Client: The target is a Rieske (2Fe-2S) protein from Acinetobacter.

Target sequence: MQAHSLISWSSLKPLQPAYALAVNVDLMVLRLEDDDAEQVVVMYGRCQHRGALMADAHIQGDKIVCGLHGSHYIYKTGINPRYLNKNLQKFKAWGRERSGFCRFRRN

Starting nanobody sequence: QVQLVESGGGSVQAGGSLRLSCAASGKTSSILVMGWFRQAPGKEREGVAALDRATRATYYADSVKGRFTVSLDNAKNTVYLQMNSLKPEDTALYYCAAVASSTDSDYYTNLKLYWGQGTQVTVSA

Structure prediction before any mutation:
Amino acid sequence: MQAHSLISWSSLKPLQPAYALAVNVDLMVLRLEDDDAEQVVVMYGRCQHRGALMADAHIQGDKIVCGLHGSHYIYKTGINPRYLNKNLQKFKAWGRERSGFCRFRRN
Amino acid sequence: QVQLVESGGGSVQAGGSLRLSCAASGKTSSILVMGWFRQAPGKEREGVAALDRATRATYYADSVKGRFTVSLDNAKNTVYLQMNSLKPEDTALYYCAAVASSTDSDYYTNLKLYWGQGTQVTVSA
């Protein structure tokens, strides 16, 4: 159970979903705006509806919106507010701009 | 542990109004989202409305948008569903639901879904 490097911090732009792969798990990485207390969100990168990549989704207000089928998740928590039982796992994560990498913790 | 208790159900004629309440108790500080589901006889349970506690953002099913309003009294840990312009097709058992965070892992946020017992709403033509 250790921290894993995911993606170059400098490659991330605020509120632009990015793809990362760690230990055969597709991940969505979202750098938050600089005035946010939380630096970055990392969650499971496949939509609960038909498995579309969440890194290809778009941000709308406080939500990340999956492609053609329109599933919405609150991007700070991974919660689907319409169904409540179809959530994306959120991982504990952090950024280190000077180290050059976004990292996350996985068991 | 979170417990949810609904109240406010009943019978009303079409066009009428009802207000449902759901009081949360237990580890209520862990609750991130509260909401309402309903299930009519012979149908799947469906989401009706939800409210994010941190942002107060609200979410509604298309079938109730404009007629139902979800709100929160954070001091009482109570979510409400104001149901206006009720139709016979709104007849269902209405369940309160809450999604809470778990802090039992150093690696990821676990989420747990809690349900109330349900309260019946019956709308007559």
């Amino acid at each position: 159970m250790q921290a894993h490097s995911l993606i170059s911090w400098s490659s991330l732009k605020p509120l632009q979903p990015a793809y990362a792969l760690a230990v055969n798990v597709d991940l969505m990485v979202l750098r938050l705006e600089d005035d946010d207390a939380e630096q970055v969100v990392v969650m499971y990168g496949r939509c609960q509806h038909r498995g579309a990549l969440m890194a290809d989704a778009h941000i709308q207000g406080d939500k990340i919106v999956c492609g053609l089928h329109g599933s919405h998740y609150i991007y700070k928590t991974g919660i689907n507010p319409r169904y409540l039982n179809k959530n994306l796992q959120k991982f504990k994560a952090w950024g280190r701009e000077r180290s050059g990498f976004c990292r996350f913790r996985r068991n | 542990q979170v417990q949810l208790v609904e109240s406010g159900g009943g019978s009303v004629q079409a066009g009428g109004s009802l207000r449902l309440s759901c009081a949360a108790s237990g580890k209520t500080s862990s609750i991130l989202v509260m909401g309402w589901f309903r299930q009519a006889p012979g149908k799947e349970r469906e989401g009706v409305a939800a409210l994010d506690r941190a942002t107060r953002a609200t979410y509604y099913a298309d079938s109730v948008k404009g007629r139902f309003t979800v709100s929160l009294d954070n001091a009482k840990n109570t979510v409400y569903l104001q149901m206006n312009s009720l139709k016979p097709e709104d007849t269902a058992l209405y369940y309160c639901a809450a999604v809470a965070s778990s802090t039992d892992s150093d690696y990821y946020t676990n989420l747990k879904l809690y349900w109330g017992q349900g309260t019946q709403v019956t709308v007559s033509a």

Consultant: All structures and outcomes here are computed predictions, not measurements, and real binding may differ.

Client: My claim is that the L32F/Y107S candidate binds better than the starting design. Agree or disagree?

Consultant: Disagree; it is predicted to bind far worse. In the starting binder, L32 in CDR1 rests against target T77 and I79. Y107 in CDR3 lies against target M1, R105, R106 and N107, and its backbone hydrogen bonds to that of target K92. The candidate has no reliable bound position. Losing the large ring may matter, but so may crowding at position 32.

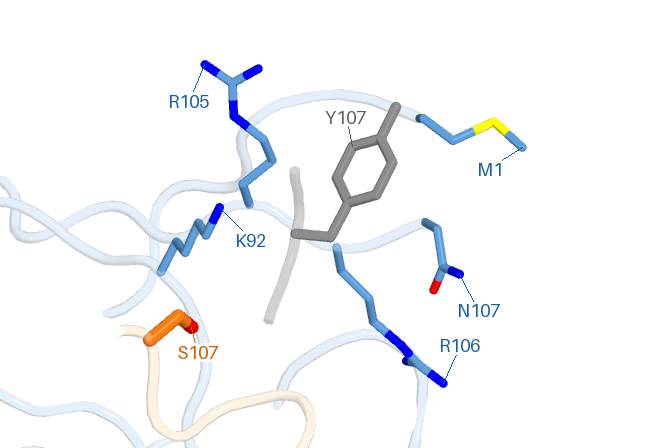
Y107S near target M1, K92, R105, R106 and N107, with the candidate laid onto the earlier pose, the old side chain gray, the new one orange and target residues blue. These views use one predicted model apiece and draw its polar contacts as dashes; the text goes by what most predictions agree on, which may be fewer bonds.

Client: If we introduce D52L/D106S, should we expect the binder to improve?

Consultant: No, expect a steep decline. Binder D52 in CDR2 touches target I74 and sits near the like-charged target D62, while D106 in CDR3 only grazes target K92 and R105. Removing a repulsion sounds helpful, yet the candidate cannot be placed with confidence. The old contacts do not explain so large a loss.

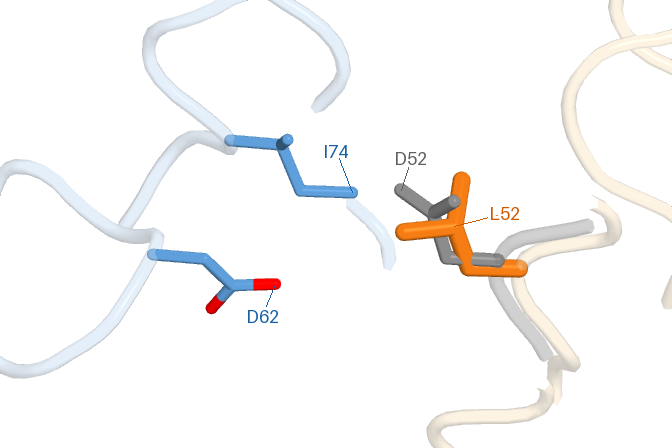
D52L beside target D62 and I74.

Client: Does L32V/L111M weaken or strengthen the association with the target?

Consultant: It weakens it greatly in the prediction, leaving no dependable pose. Binder L32 meets target T77 and I79, and L111 in CDR3 meets target I79 and N87. Both replacements are hydrophobic, but valine is shorter and methionine longer and more flexible, so shape may matter at either position.

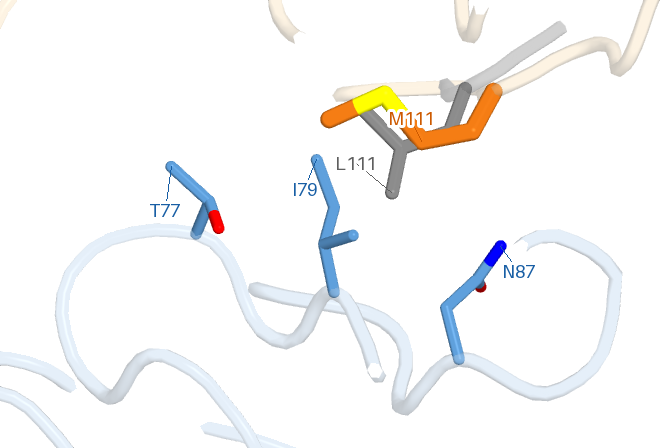
L111M with target T77, I79 and N87.

Client: Is Y59N/S105Y expected to keep, gain or lose binding?

Consultant: It is expected to lose a great deal. Binder Y59 in CDR2 hydrogen bonds to target D62 and presses against K63, I74 and P81; binder S105 in CDR3 has a backbone hydrogen bond with target K92. No convincing complex emerges for the candidate. Asparagine probably cannot cover the surface that the ring covers, though added bulk at 105 could also hurt.

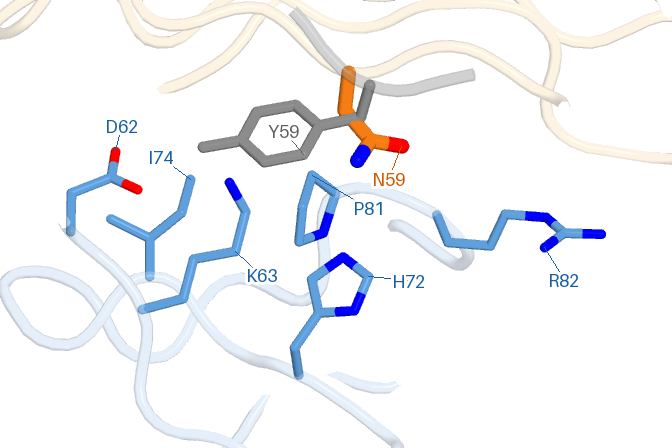
Y59N among target D62, K63, I74 and P81.

Client: Does D106E/L113A do anything to binding at all?

Consultant: Yes, it sharply weakens predicted binding, and the pose becomes uncertain. Binder D106 has only glancing contacts, whereas L113 in CDR3 sits against target L84 and N85. Alanine would give up much of that packing, a plausible cause that this pair does not isolate. The starting sequence remains the best design so far.

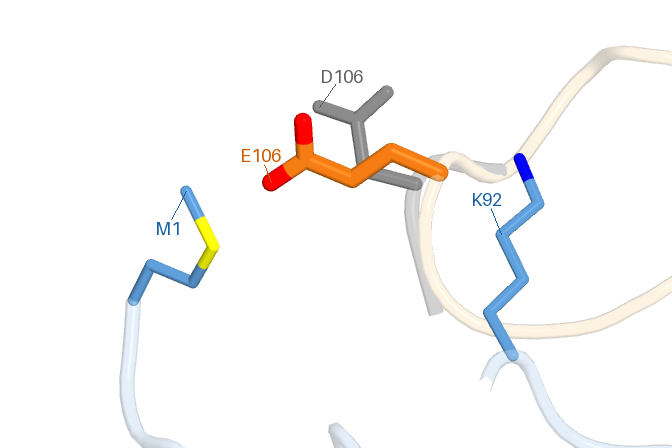
D106E near target M1 and K92.

Client: Suppose I claim that S105N/T109E is a better binder than the best design so far. Do you agree?

Consultant: I agree, it is predicted to bind better. Binder N105 keeps the backbone hydrogen bond with target K92. At 109, also in CDR3, glutamate loses threonine's backbone bond to target Q89, but retains the backbone pairing with target K90 and now packs against that lysine. A longer, acidic side chain may suit this basic neighbour. Both changes carry forward.

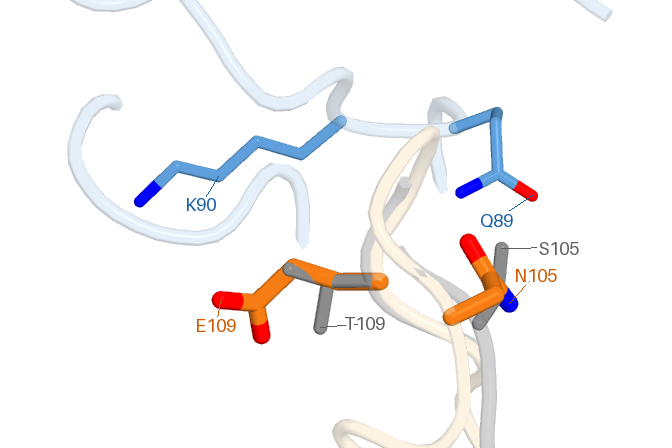
S105N/T109E with target Q89 and K90.

Client: Should we expect an improvement from adding A57N/Y107L?

Consultant: No, expect no meaningful difference. Binder A57 in CDR2 hardly reaches target D62, while asparagine packs against it and forms a hydrogen bond. Leucine at binder 107 keeps the tyrosine's packing partners and its backbone pairing with target K92. The changes might each be neutral or might cancel, and this candidate is set aside.

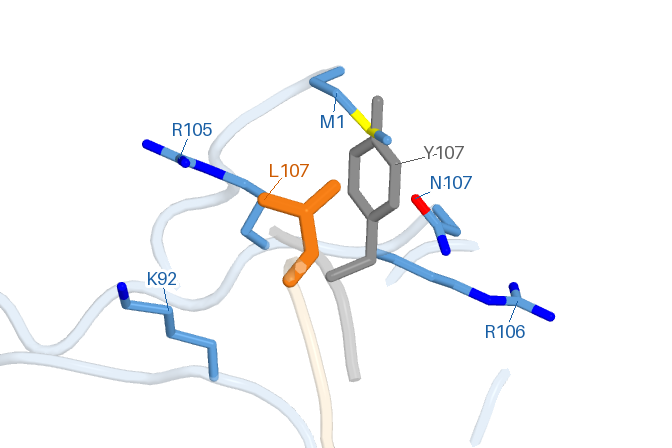
Y107L among target M1, K92, R105, R106 and N107.

Client: Would Y107F/Y108H strengthen the association or weaken it?

Consultant: It is predicted to weaken it severely, with no trustworthy pose. Phenylalanine removes only the hydroxyl of binder Y107. Its CDR3 neighbour Y108 lies against target Q89 and F91, where a smaller, more polar histidine may fit poorly. Either change could be responsible.

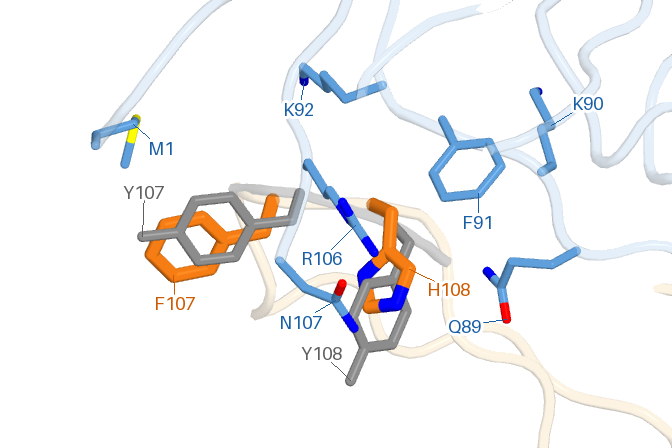
Y107F/Y108H with target residues including Q89, F91, K92, R106 and N107.

Client: I would like to know whether A57N alone should keep, gain or lose binding.

Consultant: It is predicted to gain binding, and it carries forward. Binder N57 again turns a marginal contact with target D62 into packing and a hydrogen bond, as suits an amide facing a carboxylate. Here the credit belongs to a single change. That also suggests Y107L cancels this benefit in the earlier pair, despite keeping the same partners.

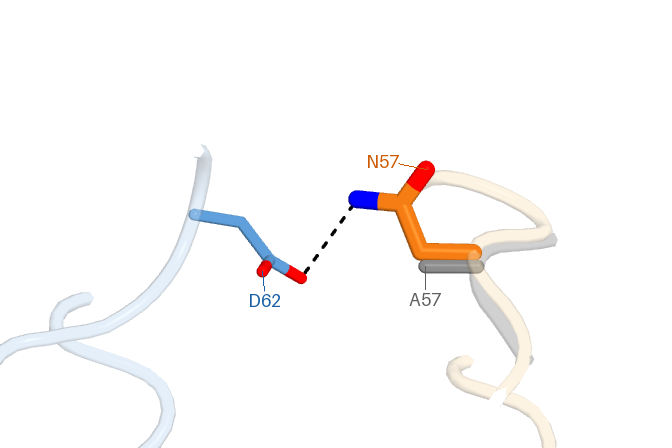
A57N beside target D62.

Client: Does D106E/Y108M have any effect on binding?

Consultant: Not really, it is modelled as neutral and is not kept. Binder E106 only brushes target K92 and R105, as aspartate does. Binder M108 retains the contacts with target Q89 and F91 and also reaches target N107. Position 108 apparently can manage without an aromatic ring.

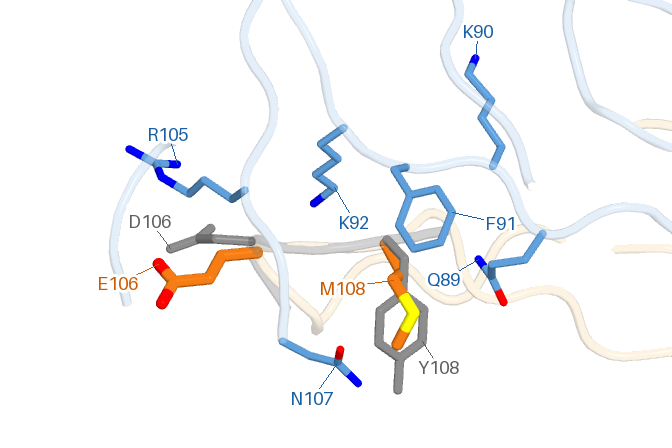
D106E/Y108M near target Q89, F91, K92, R105 and N107.

Client: Here is a claim: L32H/Y107T binds better than the best design so far. Agree or disagree?

Consultant: Disagree; its computed binding is far worse. Histidine at binder 32 still meets target I79, as leucine does. Threonine at binder 107, however, loses the packing against target R105, R106 and N107 and the backbone pairing with K92, and merely skims target K90. That points toward Y107T, without clearing L32H.

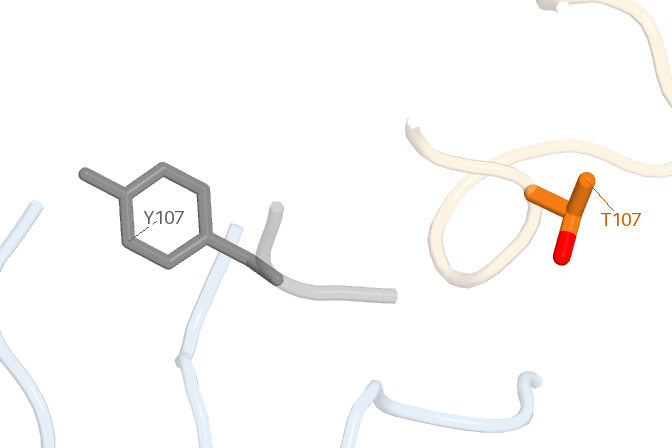
Y107T, with the old binder laid onto the new pose.

Client: If we introduce Y108L/N110L, should the binder improve?

Consultant: Yes, improvement is expected. Binder L108 holds the tyrosine's contacts with target Q89 and F91. Nearby in CDR3, N110 has no steady partner, and leucine there just reaches target Q89. Binder E109 also gains packing against target K92. The leucines may help the loop settle against the target, though their shares cannot be separated. Both carry forward.

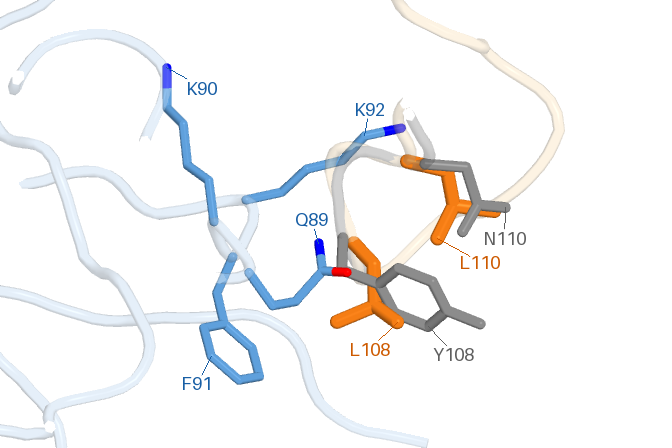
Y108L/N110L along target Q89, K90, F91 and K92.

Client: Does R53K/D106E weaken or strengthen the association?

Consultant: It does neither in the prediction. Binder position 53 in CDR2 makes no lasting target contact as arginine or lysine. Binder D106 here touches target M1 and has a backbone hydrogen bond to target R105; glutamate keeps only the M1 contact. That bond seems to matter little, and neither change is kept.

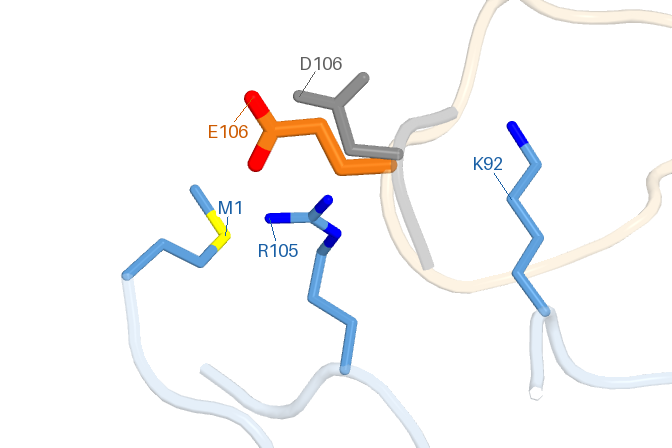
D106E with target M1, K92 and R105.

Client: Is V33F/D52L likely to keep, gain or lose binding?

Consultant: It is expected to gain binding. Binder V33 in CDR1 touches only target I79 at this stage, while phenylalanine spans I74, I79 and P81, a hydrophobic patch suited to a broad ring. Binder L52 removes the negative charge near target D62 and only lightly meets D62, I74 and T77.

The framework also engages differently: binder F37 gains target P81, binder E44 meets target Y83, and binder E46 forms a salt bridge with target R82. Meanwhile, binder L32 and L111 lose target I79, and binder A50 loses target P81. Both changes carry forward, but since D52L fares badly alongside D106S, relieving the repulsion is no guarantee of a gain.

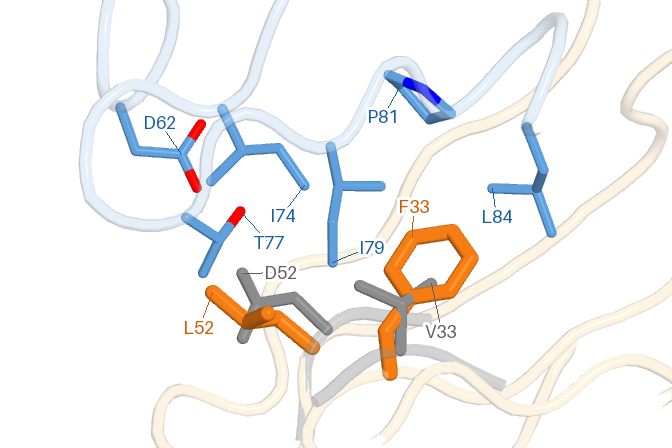
V33F/D52L among target D62, I74, T77, I79, P81 and L84.

Client: Does E109D do anything to binding?

Consultant: Not really, the predicted effect is neutral. Binder E109 now has a salt bridge with target K90 but lies near the like-charged target E38. Aspartate avoids E38, keeps the backbone bonds to target Q89 and K90, and bridges to both K90 and K92. A backbone bond with target K92 passes from binder N105 to L108, and binder L111 regains target N87. Either acid seems to serve, and E109 stays.

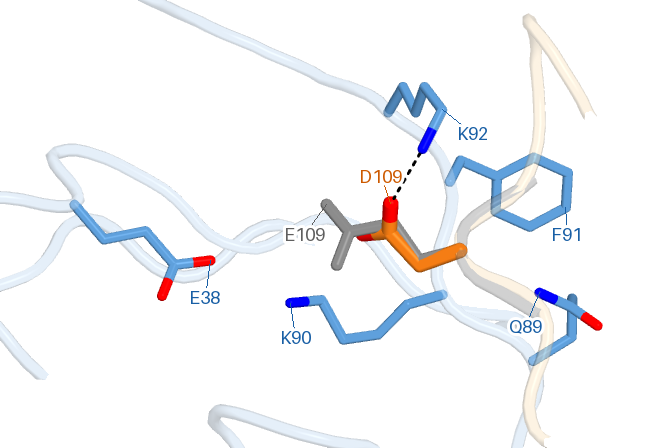
E109D near target E38, Q89, K90, F91 and K92.

Client: I claim that D106S/L108Q binds better than the best design so far. Do you agree?

Consultant: I disagree; it is predicted to bind worse. Binder S106 gives up the aspartate's contact with target M1 and scarcely reaches target K92. Binder Q108 still lies against target Q89 and F91, but a polar amide may suit that phenylalanine less than leucine does. Losing the acid at 106 could contribute too, and neither change is kept.

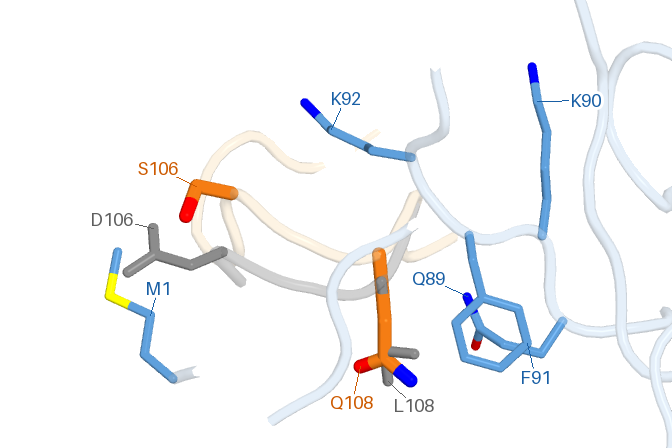
D106S/L108Q with target M1, Q89, K90, F91 and K92.

Client: Which design is best overall?

Consultant: The one carrying V33F/D52L/A57N/S105N/Y108L/T109E/N110L. Its predicted binding is far better than that of the starting design, and its interface is modelled with confidence.

Final sequence: QVQLVESGGGSVQAGGSLRLSCAASGKTSSILFMGWFRQAPGKEREGVAALLRATRNTYYADSVKGRFTVSLDNAKNTVYLQMNSLKPEDTALYYCAAVASSTDNDYLELLKLYWGQGTQVTVSA

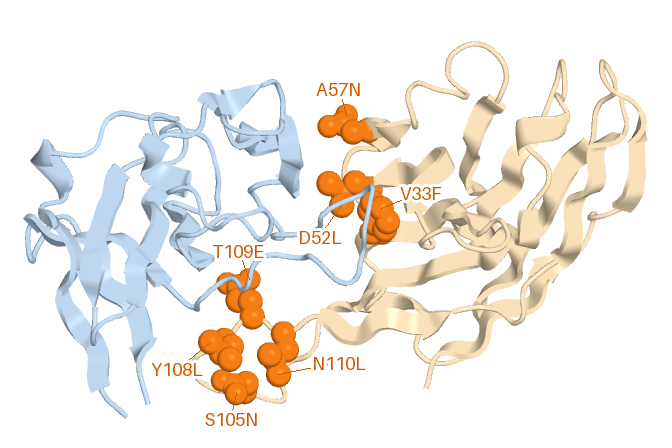
The whole final complex, with the target pale blue, the binder pale orange and side chains that differ from the start as orange spheres.

Client: What does this target want from a binder?

Consultant: The predictions favor a CDR3 whose backbone pairs with target K90 and K92 through binder positions 109 and 107. On that stretch they favor tyrosine at 107 against the target's C-terminal residues, a hydrophobic side chain such as leucine at 108 against target F91, and either acid at 109 beside the target's lysines.

They also favor covering the target's hydrophobic I74, I79, P81 and L84 with aromatic or aliphatic side chains, here binder F33, F37, Y59, V99, L113 and W115. Target D62 suits hydrogen bond donors, binder N57 and Y59, with A57N the only gain traced to a single change. In the framework, binder E46 offers an opposite charge to target R82, and binder G47 pairs with that arginine's backbone.

The predictions argue against small polar residues at binder 107, histidine or glutamine at 108, serine at 106, shrinking Y59 or L113, and replacing L32. Each of those warnings comes from paired changes, so the individual blame remains an inference.